Reshaping a nanobody against a Sphingomonas cystatin domain

The surface covered by this nanobody consisted mostly of strands and their adjoining loops, with a small piece of helix. It belonged to a cystatin domain-containing protein from an unclassified Sphingomonas, and it mixed hydrophobic side chains with a few charged ones. None of these binders was made or tested; all structures and binding effects were computed.

Target sequence: MRLVLASVAATLMFATAAQAQDAPAPVVGGFSATEATPEVTKAAEFALGELKIPADQLDRVEDVEKQVVAGMNYRFTLVLKDGHKWKVQVWAKLDRSYELTHSEEVHAH

Starting nanobody sequence: QVQLVESGGGLVQAGGSLRLSCAASGSISNVNYRGWYRQAPGKQRELVAAIDSDGSIYYADSVKGRFTLSRDNAKNTVYLQMNSLKPEDTAVYYCNVYADRNYWGQGTQVTVSS

Co-folded model of the target and the binder:
Amino acid sequence: MRLVLASVAATLMFATAAQAQDAPAPVVGGFSATEATPEVTKAAEFALGELKIPADQLDRVEDVEKQVVAGMNYRFTLVLKDGHKWKVQVWAKLDRSYELTHSEEVHAH
Amino acid sequence: QVQLVESGGGLVQAGGSLRLSCAASGSISNVNYRGWYRQAPGKQRELVAAIDSDGSIYYADSVKGRFTLSRDNAKNTVYLQMNSLKPEDTAVYYCNVYADRNYWGQGTQVTVSS
Repeated sequence: MRLVLASVAATLMFATAAQAQDAPAPVVGGFSATEATPEVTKAAEFALGELKIPADQLDRVEDVEKQVVAGMNYRFTLVLKDGHKWKVQVWAKLDRSYELTHSEEVHAH
Repeated sequence: QVQLVESGGGLVQAGGSLRLSCAASGSISNVNYRGWYRQAPGKQRELVAAIDSDGSIYYADSVKGRFTLSRDNAKNTVYLQMNSLKPEDTAVYYCNVYADRNYWGQGTQVTVSS
């Protein structure tokens, strides 16, 4: 009942309104698979903070992908110790700050 | 201290070609990508081409099919071959390494005359 409904609606609307700053026009190419580099770890820590999830609740990141933009887009799944999952996208900007540009709780069970 | 040194810019007629080079003076850890940005007067700096650590190469739509990025790892150098140049390609071109820090070269002017 319904954390699913609230999460899905908020996430979808945020994703469709993604915009305080669009990434600059990207070079050609979509997202591609990548390793969990130190930069990915920092992006994951940033995303957890924005989601108000304590860092010690993270079990692992999965399905890590990157896209070259002005900076880098990363998207990945945060897998929490309690089994909850979040699909997120983080923009690592040219000034080395981060922005959470998409988040979506994924329900399994 | 790592420095990025560009060369190869200049004045060329439309339809012509130039080759830019960027040598890094030392090693950089945790490189996400390296490549080229450009900035025309009054415009934002835009990504032109990049090669990531996996060897995948990305191009802006405006240069795809005309520009070719390559690297020589032994010389720690990336190259941008620019063919079929247009006046719209006129800009300062900056070598870039995106890593823990964002490294920039000094810029090299490319001017394409009609």

Residues were numbered sequentially along each chain, without an antibody numbering scheme. Every change was made in the binder, whose three binding loops are CDR1, CDR2 and CDR3. Each round began from the best design so far, called the incumbent, and its changes were carried forward only if the variant replaced it.

Round 1 changed aspartate 52 to glycine, serine 53 to valine and tyrosine 58 to leucine, all in CDR2, and this variant was predicted to bind far less tightly than the starting design. Asp52 had formed a salt bridge with the target's Lys66, which Ser53 grazed, while Tyr58 had rested on target Val68. The variant could not be placed reliably, but losing both a charge pair and a broad aromatic surface was a plausible cause.

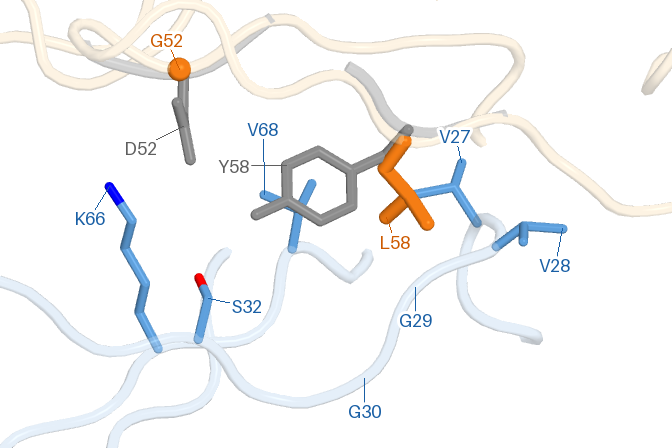
Tyrosine 58 to leucine and aspartate 52 to glycine are overlaid on the earlier pose near target Lys66 and Val68, with old side chains gray, new ones orange and target residues blue. Throughout, dashed lines are the polar contacts of just the one model drawn; only those that persist from model to model count as bonds in the text.

With aspartate 54 to phenylalanine in CDR2 and asparagine 102 to aspartate in CDR3, the round 2 binder was expected to bind less tightly than the incumbent. Asp54 had also paired with target Lys66, and Asn102 had hydrogen-bonded to the backbone of target Leu94. No dependable pose emerged. Either change could have hurt, since phenylalanine has no charge and aspartate lacks asparagine's hydrogen-bond donor.

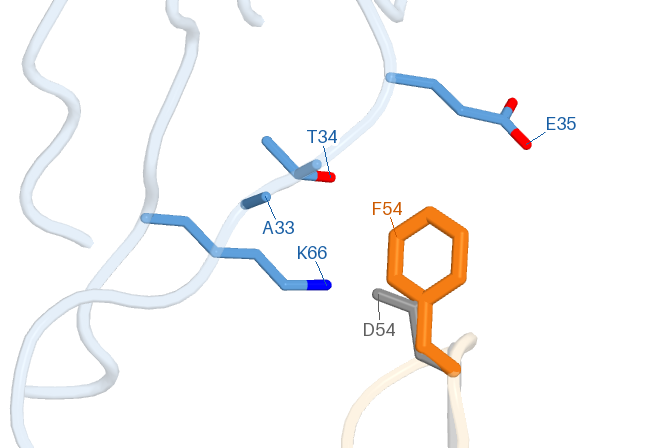
Aspartate 54 to phenylalanine is overlaid on the earlier pose near target Thr34 and Lys66.

Relative to the incumbent, round 3's asparagine 32 to phenylalanine and tyrosine 33 to leucine, both in CDR1, were predicted to disfavor complex formation. Asn32 had hydrogen-bonded to target Tyr74. Tyr33 had lain against target Val68, Gly71 and Met72 and bonded to the backbone of Val69 and Gly71. The new arrangement was uncertain, but neither replacement side chain could form hydrogen bonds.

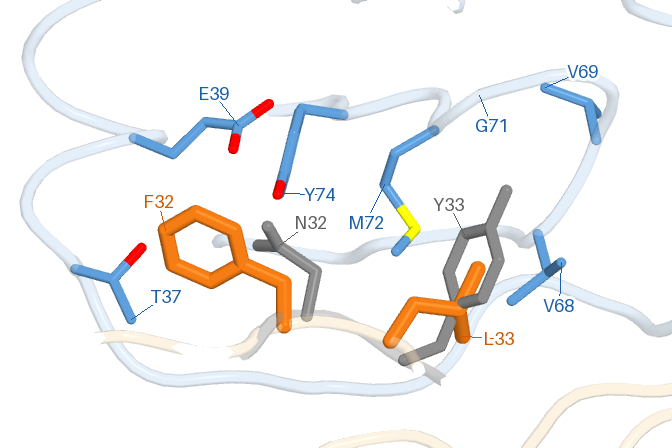
Tyrosine 33 to leucine and asparagine 32 to phenylalanine are shown near target Val68, Met72 and Tyr74.

The round 4 variant, asparagine 32 to lysine in CDR1 with alanine 50 to isoleucine in CDR2, was computed to bind less tightly than the incumbent. Lysine may have disrupted the bond to target Tyr74, or isoleucine may have crowded target Val68, which Ala50 had only brushed. Without a reliable pose, both explanations remained guesses.

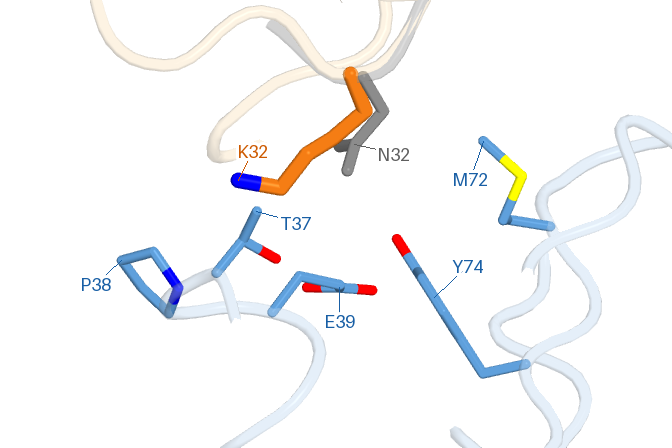
Asparagine 32 to lysine is overlaid on the earlier pose near target Glu39 and Tyr74.

With tyrosine 58 to valine in CDR2 and aspartate 100 to glutamine in CDR3, predicted binding in round 5 was much weaker, and the binder's position was unresolved. Asp100 had bonded to target Arg96 through its own backbone, which glutamine could in principle also do. Suspicion therefore fell more on valine, perhaps too short to cover target Val68 as the ring had.

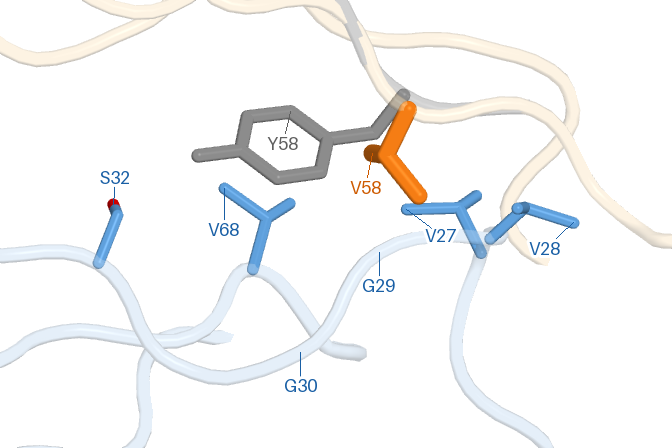
Tyrosine 58 to valine is overlaid on the earlier pose near target Ser32 and Val68.

In round 6, tyrosine 59 to arginine in CDR2, with alanine 99 to leucine and arginine 101 to phenylalanine in CDR3, was predicted to disfavor the complex strongly. Tyr59 had skimmed target Val27 and Val28, while Ala99's backbone had bonded to target Arg96, which Arg101 hardly reached. These modest contacts did not explain so large a loss, and the variant gave no trustworthy pose.

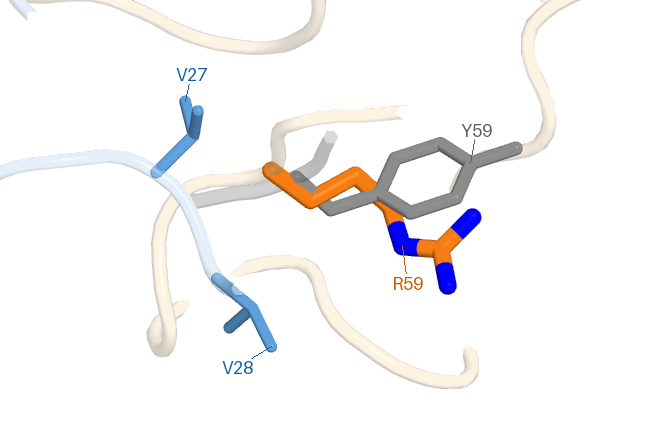
Tyrosine 59 to arginine is overlaid on the earlier pose near target Val27 and Val28.

The round 7 variant, tyrosine 33 to leucine with tyrosine 59 to histidine, was expected to bind less tightly than the incumbent, still the starting design. Its placement was again uncertain. Leucine at 33 had now featured in two setbacks, hinting that the target backbone around Gly71 needed a polar partner, although that change was never made alone.

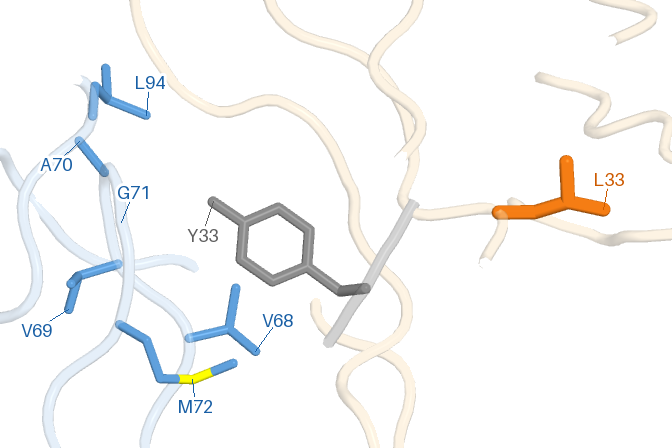
Tyrosine 33 to leucine is overlaid on the earlier pose near target Val69, Gly71 and Met72.

With tyrosine 33 to asparagine and tyrosine 59 to alanine, the round 8 binder was predicted to bind more tightly and became the incumbent. Asn33 lost the bond to target Val69 but kept the one to Gly71 and still met Val68 and Met72, suggesting that a small amide could do much of tyrosine's work. Ala59 only grazed target Val28. Elsewhere, binder Asn32 gained contact with target Glu39, Asp52 reached target Val68, and Ser53 hydrogen-bonded to target Lys66, so the benefit may have been partly indirect.

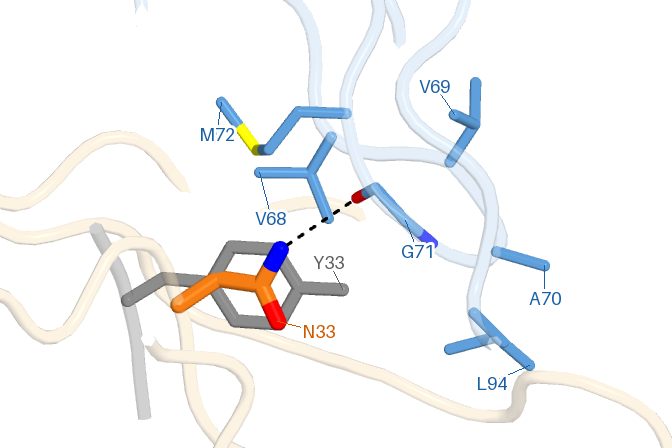
Tyrosine 33 to asparagine is shown near target Val68, Gly71 and Met72.

Relative to that incumbent, round 9's asparagine 32 to leucine and serine 53 to aspartate were computed to favor complex formation, and both were kept. Leu32 gave up the bond to target Tyr74 but stayed against Glu39. Asp53 turned the hydrogen bond with target Lys66 into a salt bridge, a plausible gain beside a positive charge. The pose also shifted, packing binder Asn102 and Trp104 against target Leu94, while Asp52 lost its packing with target Lys66 and Asp54 its bond to target Thr34.

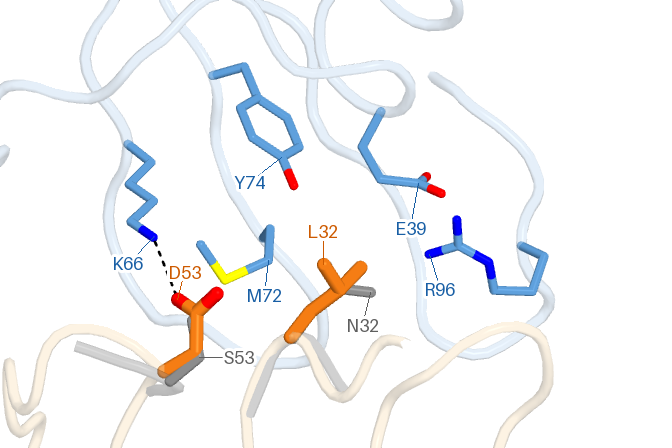
Asparagine 32 to leucine and serine 53 to aspartate are shown near target Glu39, Lys66 and Tyr74, with the old binder overlaid on the new pose.

The round 10 variant carried isoleucine 28 to leucine and asparagine 33 to tyrosine in CDR1, plus alanine 99 to glycine, and was predicted to bind far less tightly. Binder position 28 made no lasting contact in either form. Tyr33 recovered its original contacts, and Gly99's backbone bonded to target Arg96. However, the binder moved, and despite other new contacts, Asp52 left target Val68 and Tyr98 stopped packing against target Met72 and Lys93. That movement, or glycine's flexibility, may have outweighed the gains.

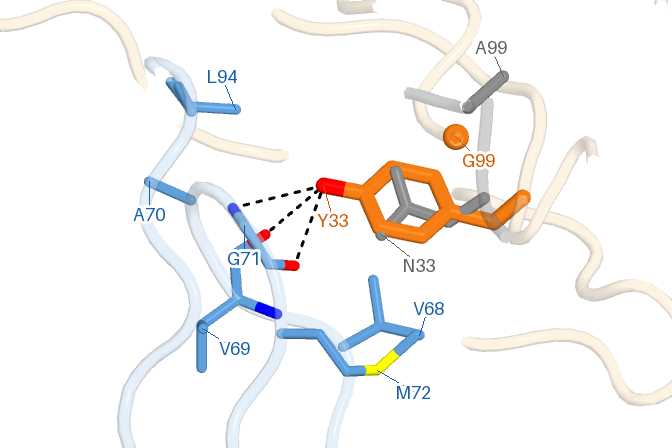
Asparagine 33 to tyrosine and alanine 99 to glycine are shown near target Val69, Gly71 and Met72.

With tyrosine 98 to alanine and aspartate 100 to glycine in CDR3, the round 11 binder was expected to bind much less tightly. Tyr98 had nestled among target Gly71, Met72, Ala92, Lys93, Leu94 and Arg96, hydrogen-bonding to Arg96 and the backbone of Ala92 and Lys93. Asp100 had only brushed target Arg96, so removal of the ring was the likelier cause, though no reliable pose confirmed it.

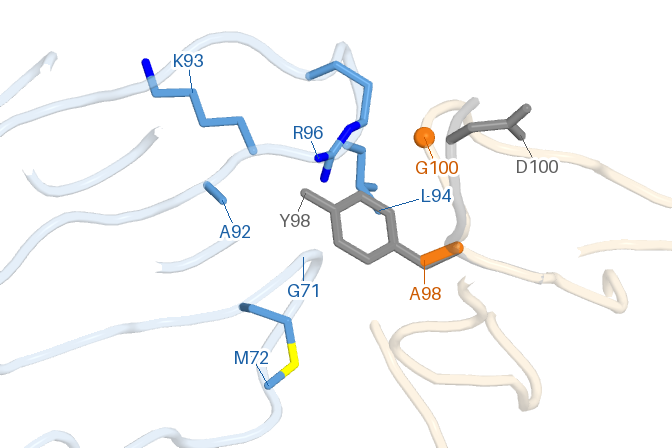
Tyrosine 98 to alanine and aspartate 100 to glycine are overlaid on the earlier pose near target Ala92, Leu94 and Arg96.

In round 12, aspartate 54 to tyrosine and serine 56 to tyrosine, both in CDR2, were predicted to disfavor the complex. Tyr54 lay against target Thr34 and Lys66 and hydrogen-bonded to Thr34, but the salt bridge was gone. Tyr56 pressed on target Val27 and Ser32, which serine had scarcely reached. In the shifted pose, extra packing apparently did not repay the lost charge, consistent with round 2.

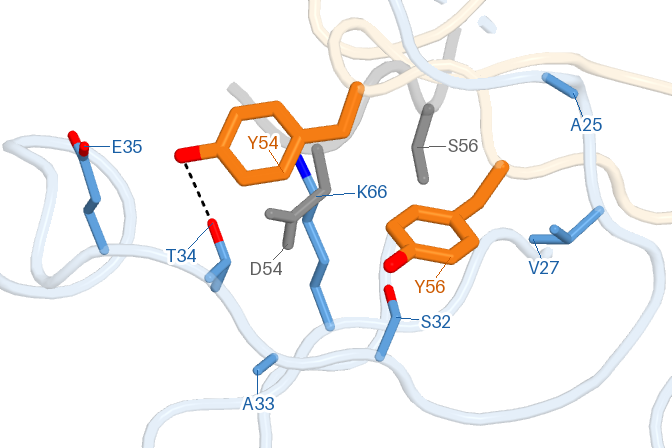
Aspartate 54 to tyrosine and serine 56 to tyrosine are shown near target Val27, Ser32, Thr34 and Lys66.

The round 13 variant, isoleucine 57 to tyrosine in CDR2 with tyrosine 98 to glutamine, was computed to bind far less tightly than the incumbent. The pose moved, and Tyr57 lost isoleucine's faint contacts with target Pro26, Val27 and Gly29. Gln98 reached only target Gly71, suggesting that a flexible polar side chain could not stand in for the ring.

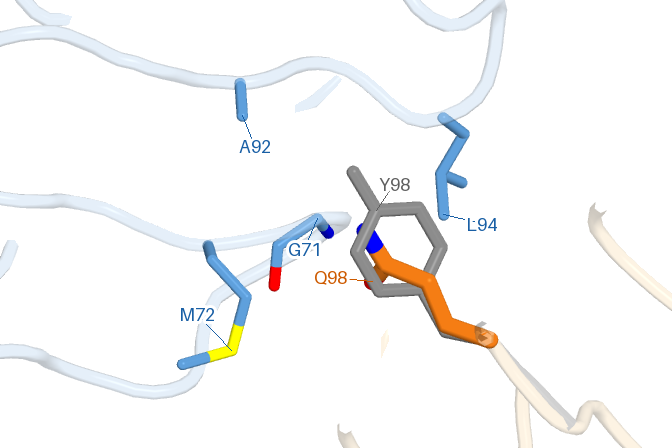
Tyrosine 98 to glutamine is shown near target Gly71, Ala92 and Leu94, with the old binder overlaid on the new pose.

With alanine 59 to tyrosine, tyrosine 98 to phenylalanine and arginine 101 to histidine, the round 14 binder was predicted to bind more tightly and became the incumbent. Phe98 lost tyrosine's hydrogen bonds but kept its packing, except with target Met72, so the hydroxyl appeared dispensable. Tyr59 grazed target Val28, His101 remained marginal to target Arg96, and binder Trp104 left target Leu94 as the pose shifted. The contacts did not explain the gain, though less positive charge near Arg96 may have helped.

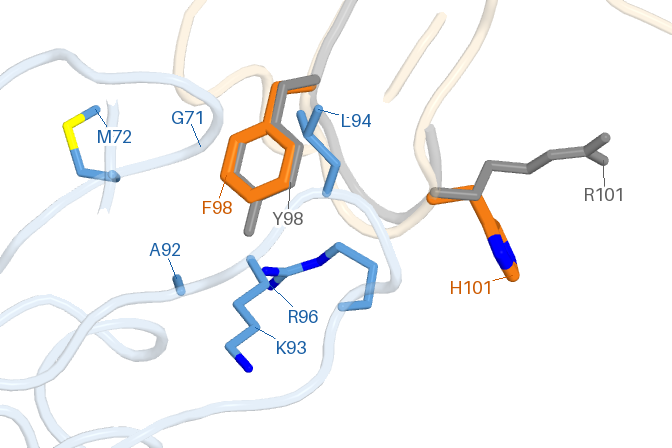
Tyrosine 98 to phenylalanine and arginine 101 to histidine are shown near target Ala92, Leu94 and Arg96.

Relative to this incumbent, round 15's leucine 32 to valine and aspartate 53 to arginine were expected to disfavor complex formation. Val32 still met target Glu39 and picked up Met72, which binder Asn33 lost. Arg53 abandoned the salt bridge to target Lys66 and merely skimmed Thr37. Although binder Asp52 and Ser56 gained contacts with that lysine, reversing the charge beside it probably cost more.

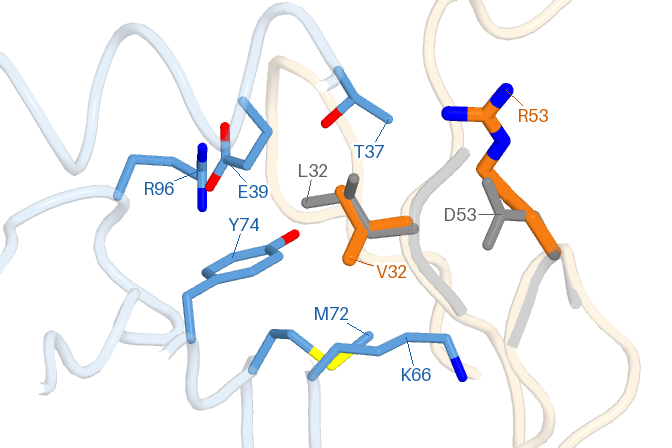
Leucine 32 to valine and aspartate 53 to arginine are shown near target Thr37, Glu39, Lys66 and Met72.

The round 16 variant, isoleucine 57 to phenylalanine with tyrosine 59 to leucine, was predicted to bind more tightly and replaced the incumbent. Ile57 had only brushed target Gly29, whereas Phe57 settled on target Pro26, and aromatic rings often pair well with proline. Leu59 made no lasting contact. Binder Asp100 regained its backbone bond to target Arg96 and Trp104 returned to target Leu94, while Asp54 lost packing against target Lys66 but kept the salt bridge. Neither change could be credited alone.

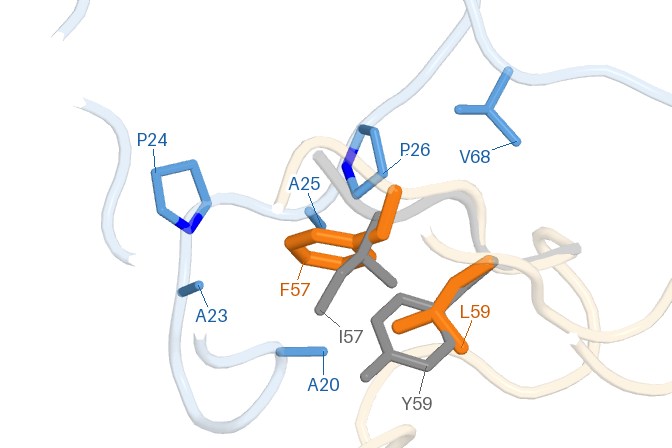
Isoleucine 57 to phenylalanine and tyrosine 59 to leucine are shown with target Pro24, Pro26 and Val68, with the old binder overlaid on the new pose.

That design was the best overall, with a confidently modelled interface and far better predicted binding than the start. It differed from the starting nanobody by Leu32, Asn33, Asp53, Phe57, Leu59, Phe98 and His101.

Final sequence: QVQLVESGGGLVQAGGSLRLSCAASGSISNVLNRGWYRQAPGKQRELVAAIDDDGSFYLADSVKGRFTLSRDNAKNTVYLQMNSLKPEDTAVYYCNVFADHNYWGQGTQVTVSS

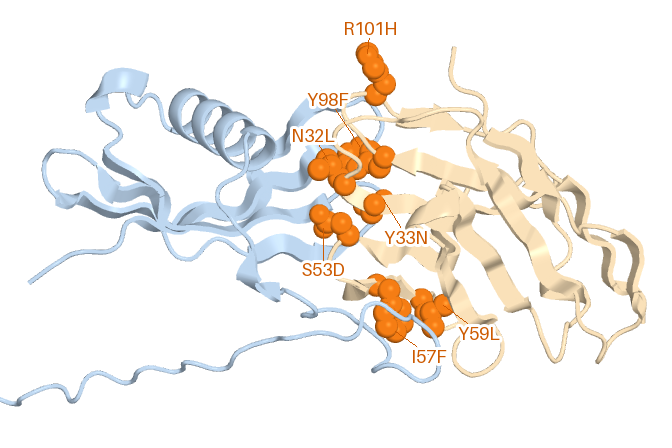
The whole final complex is shown with the target pale blue, the binder pale orange and the side chains that differ from the start as orange spheres.

The predictions favored an aromatic ring at binder position 98, seated among target Gly71, Ala92, Lys93, Leu94 and Arg96. At 33 they favored a small polar side chain that could bond to the target backbone. Around target Lys66 they favored aspartates at binder positions 52 to 54, although Asp53's salt bridge was not among the final contacts. Packing completed the interface, with Leu32 on target Glu39, Phe57 on target Pro26, Tyr58 on target Val68, and the unchanged framework residues Tyr37, Leu47 and Trp104 across target Val69, Ala70 and Leu94. Because changes always came in groups, each preference remained an inference. On that evidence, the predictions favored avoiding loss of the ring at 58 or 98, leucine at 33, and neutral or positive replacements for the acids facing Lys66.